# Shaping an antibody against Danio Si:dkeyp-80c12.8

Target, Si:dkeyp-80c12.8: MKKLCAVCILVIFTHDLARVSYTVMALKCNLCISKGTSLQCTPSVQTCFGSFDVCTHIQLRPQILGSASIRSCMTRSFCLIYTLNEDVNATCCNTDLCN

Starting antibody Fv: VH: QVQLVQSGAEVKKPGASVKVSCKASGYSFTDLILSWVRQAPGQGLEWMGVIKPGLTPKYAQKLQGRVTMTTDTSTSTAYMELRSLRSDDTAVYYCARDGDAGLDVWGQGTTVTVSS VL: DIQMTQSPSSLSASVGDRVTITCRASEDVGFWVSWYQQKPGKAPKLLIYAASKLHTGVPSRFSGSGSGTDFTLTISSLQPEDFATYYCQQTTLPSTFGQGTKLEIK

Predicted structure:
């Protein structure tokens, strides 16, 4: 089975980050995307929708291009997938702004 | 709609290995995340590890070095192999779907008896 | 690995009683707790996930609460079919289960 494409996964999730949550008990996560020589960004607050009940911090490790990272809302199952992928460093948590 | 069907009961001697299978149907196998859980007679549930096809498994610390979890996508089957068996490995072994809603689909269980 | 300490180990209760089972995590697990019911000779059945979310098909007399390290499962009005053993699980990786609570109906 082919490894998951870490760059492709990052691009897919950037499209989902603009959504507005309507849930009453919605988790809040840091939203922050960085790439290149600077890993710092100023996080904003993302309110998670429905089954997006995990905060994540995913770091890609391209040796030639420096580092890229994303902090965002995510589903538990996708966060598990990143945790099991050896091409990324991933943390998954589910308290407000834990990422 | 997902069903998990496990291999039959096994009787083993100490020092042997056992390999339990878990065949998935009713869902795309490559999208499944499967956990293995065991239960010794009269005891509670013990989480053993998790696997997704194509990714590296993660195991309970206690079992690291004795357990190997694999998948065969062509047969939609997951495997759990436990080596260097001891009498306290006697248990019912379950596979279960792990996802957004926890372990929501369980196999029927496979009894493994380790006796001298 | 994170330890889950479940209490009580067993209890007896009558039909109609309110039952509360607790689980304490050795570290902060956020909302990552699931609850299971297991009847003798059967695989466990998911009741509650994400600490408080009721799984599809589970009767509304079951509820869960808590976050961080302290979690509860409540059965608001005990029924005869609720005789079972109940387990909590912290669902971070690596995952761990509590030791179980055996509920006996008087």
């Amino acid at each position: 089975m082919k490894k998951l494409c870490a760059v492709c996964i990052l691009v897919i999730f950037t499209h989902d980050l603009a959504r507005v949550s309507y849930t009453v008990m919605a988790l809040k996560c840091n939203l922050c995307i960085s790439k290149g020589t600077s890993l710092q960004c100023t996080p904003s607050v993302q309110t998670c929708f429905g089954s997006f009940d995990v905060c994540t911090h995913i770091q890609l490790r391209p040796q030639i291009l420096g580092s890229a990272s994303i902090r965002s809302c995510m589903t538990r199952s996708f966060c598990l997938i990143y945790t099991l992928n050896e091409d990324v460093n991933a943390t998954c948590c589910n308290t407000d702004l834990c990422n | 709609q997902v069903q998990l069907v496990q291999s039959g009961a096994e009787v083993k001697k100490p020092g042997a290995s056992v390999k339990v299978s878990c065949k998935a149907s009713g869902y795309s196998f490559t999208d499944l995340i499967l956990s293995w859980v065991r239960q010794a007679p009269g005891q509670g549930l013990e989480w053993m590890g998790v696997i997704k096809p194509g990714l590296t498994p993660k195991y309970a610390q206690k079992l690291q070095g004795r357990v190997t979890m694999t998948t065969d996508t062509s047969t939609s089957t997951a495997y759990m192999e436990l080596r260097s068996l001891r009498s306290d490995d006697t248990a019912v072994y379950y596979c279960a779907r792990d996802g957004d809603a926890g372990l929501d689909v369980w196999g029927q269980g496979t009894t493994v008896t380790v006796s001298s | 690995d994170i330890q889950m300490t479940q209490s009580p180990s067993s209890l007896s209760a009558s039909v109609g009683d309110r039952v509360t089972i607790t689980c304490r995590a050795s570290e902060d697990v956020g909302f990552w707790v699931s609850w299971y019911q297991q009847k003798p000779g059967k695989a466990p059945k998911l009741l509650i996930y994400a600490a408080s979310k009721l799984h599809t098909g589970v009767p509304s007399r079951f509820s869960g609460s808590g976050s961080g390290t302290d979690f509860t499962l409540t059965i608001s009005s005990l029924q005869p079919e609720d005789f079972a053993t109940y387990y909590c699980q912290q669902t971070t990786l690596p995952s761990t289960f509590g030791q179980g609570t055996k509920l006996e109906i008087k």

The target site spans a helical stretch from Arg76 to Leu84, strands carrying Asp53, Val54, Cys92 and Cys93, and adjoining loops. Antibody residues are marked heavy or light and numbered sequentially along each chain; all others are the target's. Every structure, gain, loss and tie here is estimated by computation, not measured.

## Trial 1

Problem: Light Gly30, in CDR-L1, only grazes Asn94. What does glutamine in its place do?

Solution: It ranks higher and becomes the current lead. Glutamine reaches Cys93 and Thr95 and hydrogen-bonds to the Asn94 backbone, probably filling space that glycine leaves empty.

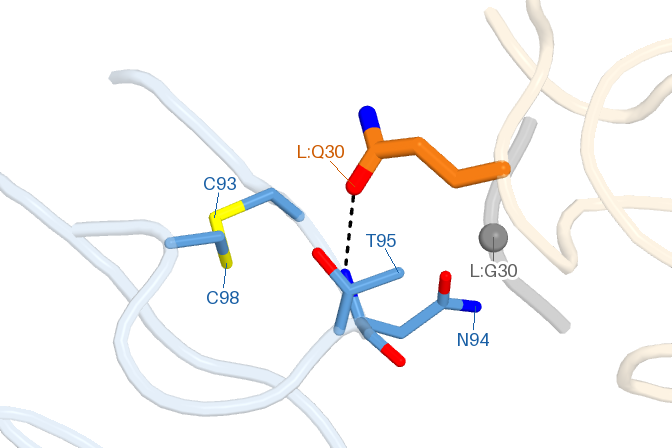
Glutamine (orange) replaces light Gly30 (gray) beside target Cys93, Asn94 and Thr95 (blue). Dashes in these pictures mark polar contacts in a single prediction; a bond that most other predictions lack is treated as absent in the text.

## Trial 2

Problem: Light Trp32 lies against Val54, Arg76, Cys92, Cys93 and Asn94. How does phenylalanine in its place fare?

Solution: The substitution is predicted to be beneficial and is kept. Phenylalanine retains all these contacts except Arg76, suggesting that a compact, nonpolar ring fits better.

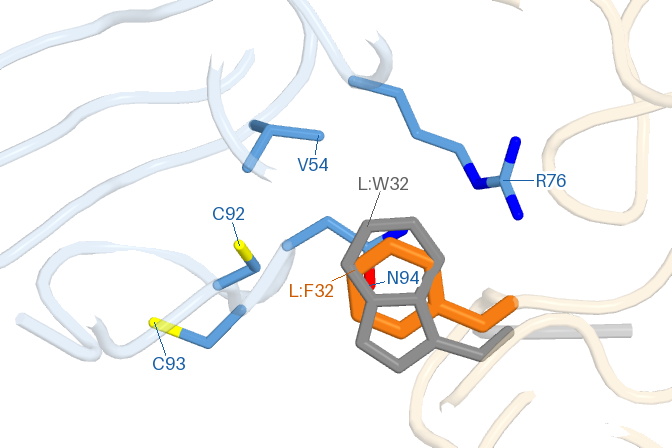
Phenylalanine replaces light Trp32 near Val54, Arg76 and Asn94.

## Trial 3

Problem: Light Phe31 touches Asn94 and Thr95. What about glutamine in its place?

Solution: The predicted effect is neutral, so the current lead stands. The packing disappears, but a backbone hydrogen bond to Asn94 survives and may matter more.

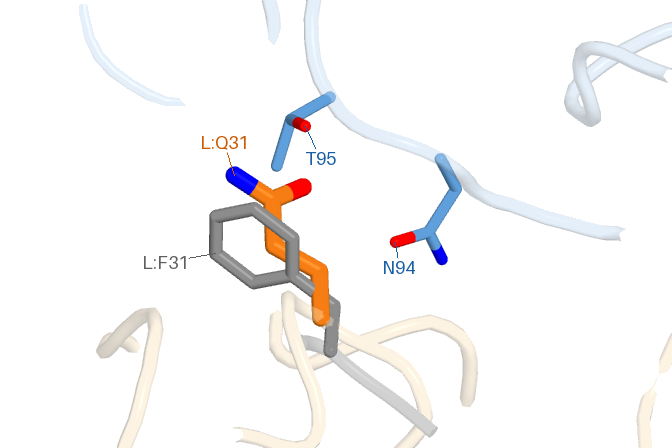
Glutamine replaces light Phe31 beside Asn94 and Thr95.

## Trial 4

Problem: Heavy Asp100, in CDR-H3, hydrogen-bonds to Ser77's side chain and backbone. What happens with asparagine in its place?

Solution: It ranks lower and is dropped. Both bonds persist and its backbone adds one to Arg76, so the cost may be the lost negative charge near that arginine.

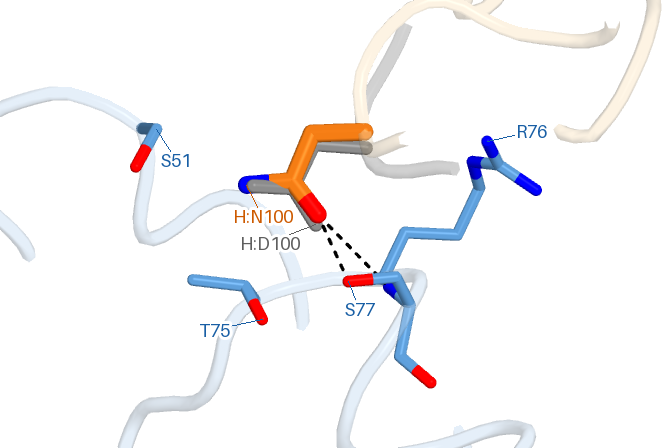
Asparagine replaces heavy Asp100 beside Arg76 and Ser77.

## Trial 5

Problem: Light Gln30 contacts Cys93 through Thr95, while light Thr91, in CDR-L3, hydrogen-bonds to Arg76 through its backbone. What do glycine and serine, respectively, do in their places?

Solution: The pair ranks about level, and neither is kept. Serine preserves the bond, while glycine only brushes Asn94 and Thr95. Glutamine may matter less now, or serine may compensate.

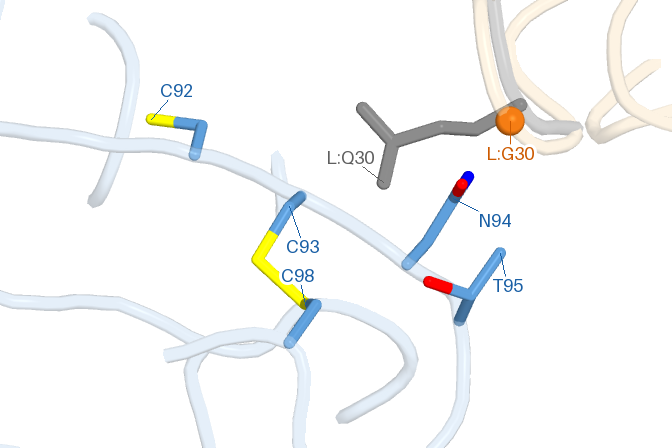
Glycine replaces light Gln30 near Cys93, Asn94 and Thr95.

## Trial 6

Problem: Light Phe32 rests on Val54 and Cys92 through Asn94. How does tyrosine in its place compare?

Solution: By the model, it is far less likely to bind, and phenylalanine stays. No reliable pose emerges, so contacts cannot explain this; perhaps the added hydroxyl is costly to bury.

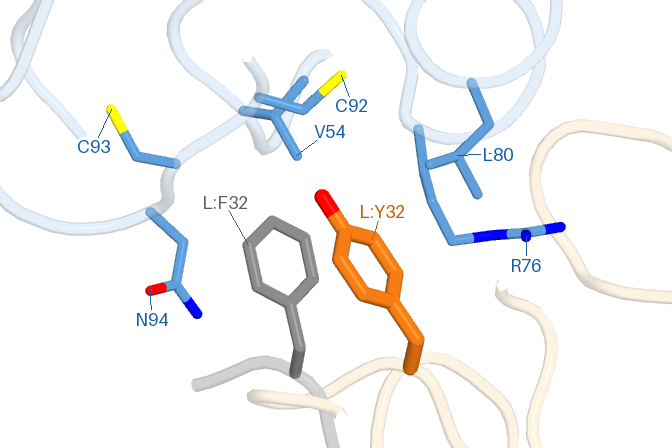
Tyrosine replaces light Phe32, shown with Val54, Cys92 and Asn94.

## Trial 7

Problem: What about leucine in place of light Phe31, whose ring meets Asn94 and Thr95?

Solution: Leucine ranks higher and joins the current lead. It keeps the same contacts, although light Gln30 loses touch with Thr95. The contacts leave the gain unexplained.

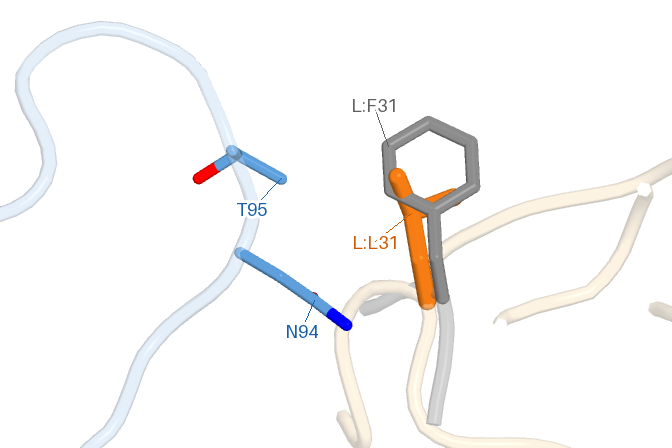
Leucine replaces light Phe31 beside Asn94 and Thr95.

## Trial 8

Problem: Heavy Lys52, in CDR-H2, leans on Ile81, and light Leu31 on Asn94 and Thr95. What follows from phenylalanine and tyrosine, respectively, in their places?

Solution: Together they are predicted to be beneficial, and both carry forward. Each keeps its partners, and light Gln30 regains Thr95. Phenylalanine plausibly suits nonpolar Ile81 better than charged lysine does, but neither substitution can be credited alone.

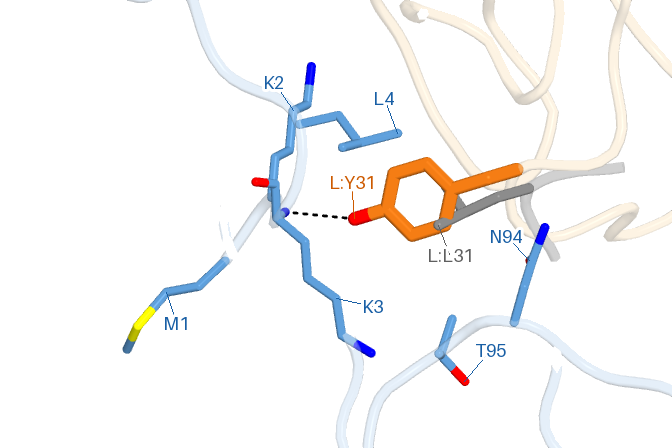
Tyrosine replaces light Leu31 beside Asn94 and Thr95.

## Trial 9

Problem: Light Tyr31 covers Asn94 and Thr95. How does asparagine in its place do?

Solution: The design ranks lower, so tyrosine remains. Asparagine holds Asn94, but both it and light Gln30 lose Thr95. Similar losses are tolerated in earlier trials, so this is at most a partial explanation.

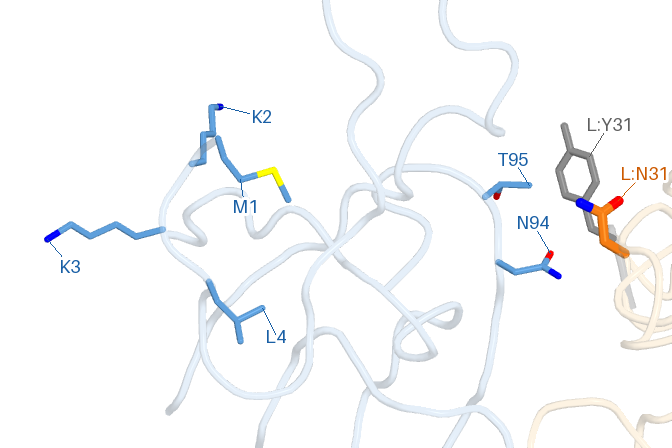
Asparagine replaces light Tyr31 near Asn94 and Thr95.

## Trial 10

Problem: Light Tyr31 meets Asn94 and Thr95, and light Leu93 meets Leu80. What if histidine and phenylalanine, respectively, take their places?

Solution: Binding becomes far less likely, by the model, and both are discarded. Histidine adds a hydrogen bond to the Asn94 backbone but loses Thr95. Phenylalanine still touches Leu80, while heavy Ile33 no longer does. The ring may crowd the helix, though either substitution could be responsible.

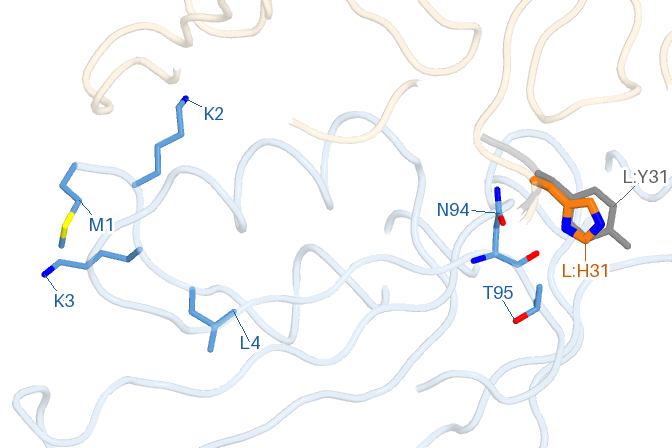
Histidine replaces light Tyr31 near Asn94 and Thr95.

## Trial 11

Problem: Heavy Phe52 touches Ile81, while light Phe32 touches Val54 and Cys92 through Asn94. How do tyrosine and tryptophan, respectively, fare in their places?

Solution: The combination ranks lower and is set aside. Tyrosine keeps Ile81, and tryptophan adds contact with Arg76 and a hydrogen bond to Asn94. Nothing here singles out a cause.

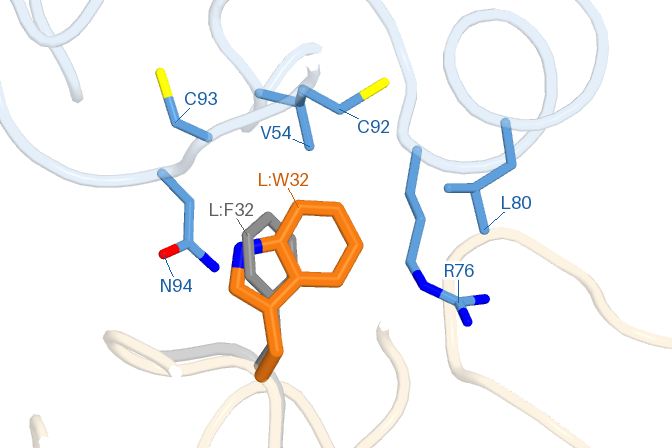
Tryptophan replaces light Phe32 near Val54, Arg76 and Asn94.

## Trial 12

Problem: What does tryptophan alone do in place of light Phe32, against Val54 and Cys92 through Asn94?

Solution: It is predicted to be deleterious, consistent with trial 2, and phenylalanine stays. Tryptophan reaches Arg76 and Leu80 and hydrogen-bonds to Asn94, yet its larger, partly polar ring may fit less comfortably.

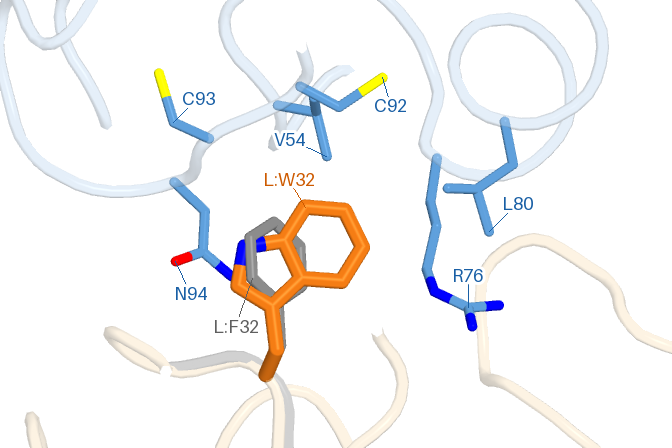
Tryptophan replaces light Phe32 among Arg76, Leu80 and Asn94.

## Trial 13

Problem: Light Thr91 holds Arg76 through its backbone. What happens with glycine in its place?

Solution: Glycine ranks far lower and is rejected. The bond remains, and light Phe32 now touches Arg76. Without a side chain here, the loop may become too flexible.

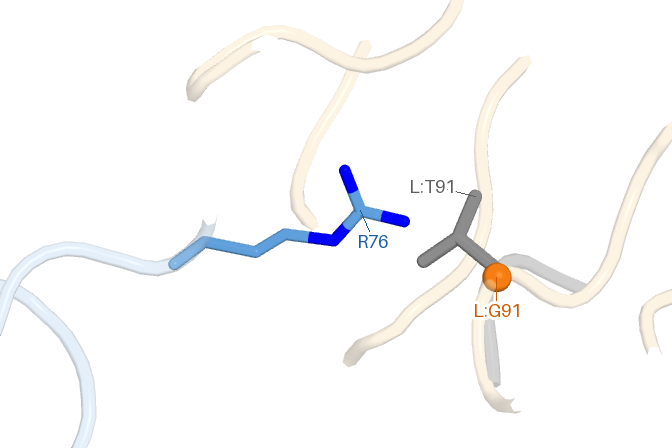
Glycine replaces light Thr91 beside Arg76.

## Trial 14

Problem: How about serine in place of light Thr91, at the same Arg76 contact?

Solution: The substitution is predicted to be neutral, leaving the current lead unchanged. The backbone bond persists, and threonine's methyl group appears dispensable.

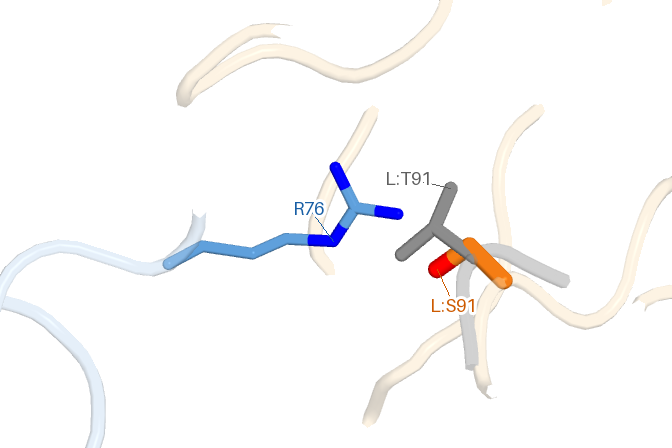
Serine replaces light Thr91 beside Arg76.

## Trial 15

Problem: What does glutamate do in place of light Thr91, whose backbone bonds to Arg76?

Solution: It ranks far lower, so threonine stays. Glutamate keeps the bond and adds a salt bridge to Arg76. Burying a longer, charged side chain may cost more than it returns, especially as heavy Asp98 already pairs with that arginine.

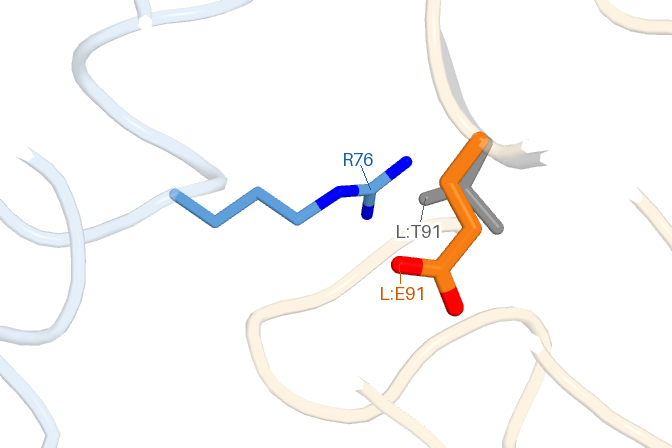
Glutamate replaces light Thr91 beside Arg76.

## What the target wants

The best design, from trial 8, ranks far higher than the start and has a confidently predicted interface. It carries heavy Phe52 and light Gln30, Tyr31 and Phe32.

Final sequence: VH: QVQLVQSGAEVKKPGASVKVSCKASGYSFTDLILSWVRQAPGQGLEWMGVIFPGLTPKYAQKLQGRVTMTTDTSTSTAYMELRSLRSDDTAVYYCARDGDAGLDVWGQGTTVTVSS VL: DIQMTQSPSSLSASVGDRVTITCRASEDVQYFVSWYQQKPGKAPKLLIYAASKLHTGVPSRFSGSGSGTDFTLTISSLQPEDFATYYCQQTTLPSTFGQGTKLEIK

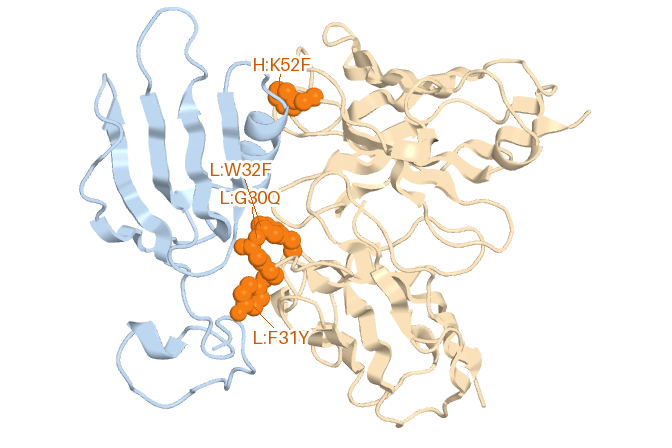
The final complex shows the target in pale blue and the antibody in pale orange, with substituted side chains as orange spheres.

The predictions favor a polar anchor at Arg76 and Ser77: acidic heavy Asp98 and Asp100, plus backbone bonds from heavy Gly99 and light 91, where a small hydroxyl-bearing side chain does best. Nonpolar heavy Ile33, Val50, Phe52 and Leu55 and light Leu93 cover Leu80, Ile81 and Leu84, though none is tested alone. Light Lys53 pairs with Asp53, and heavy Thr56 with Glu86.

Against Val54 and Cys92 through Thr95, they favor phenylalanine at light 32, and at light 31 either leucine or, alongside heavy Phe52, tyrosine. Glutamine at light 30 helps initially but seems less important later.

They disfavor tryptophan and especially tyrosine at light 32, glycine or glutamate at light 91, asparagine at heavy 100 or light 31, and light His31 combined with light Phe93. An extra hydrogen bond or salt bridge does not by itself improve predicted binding.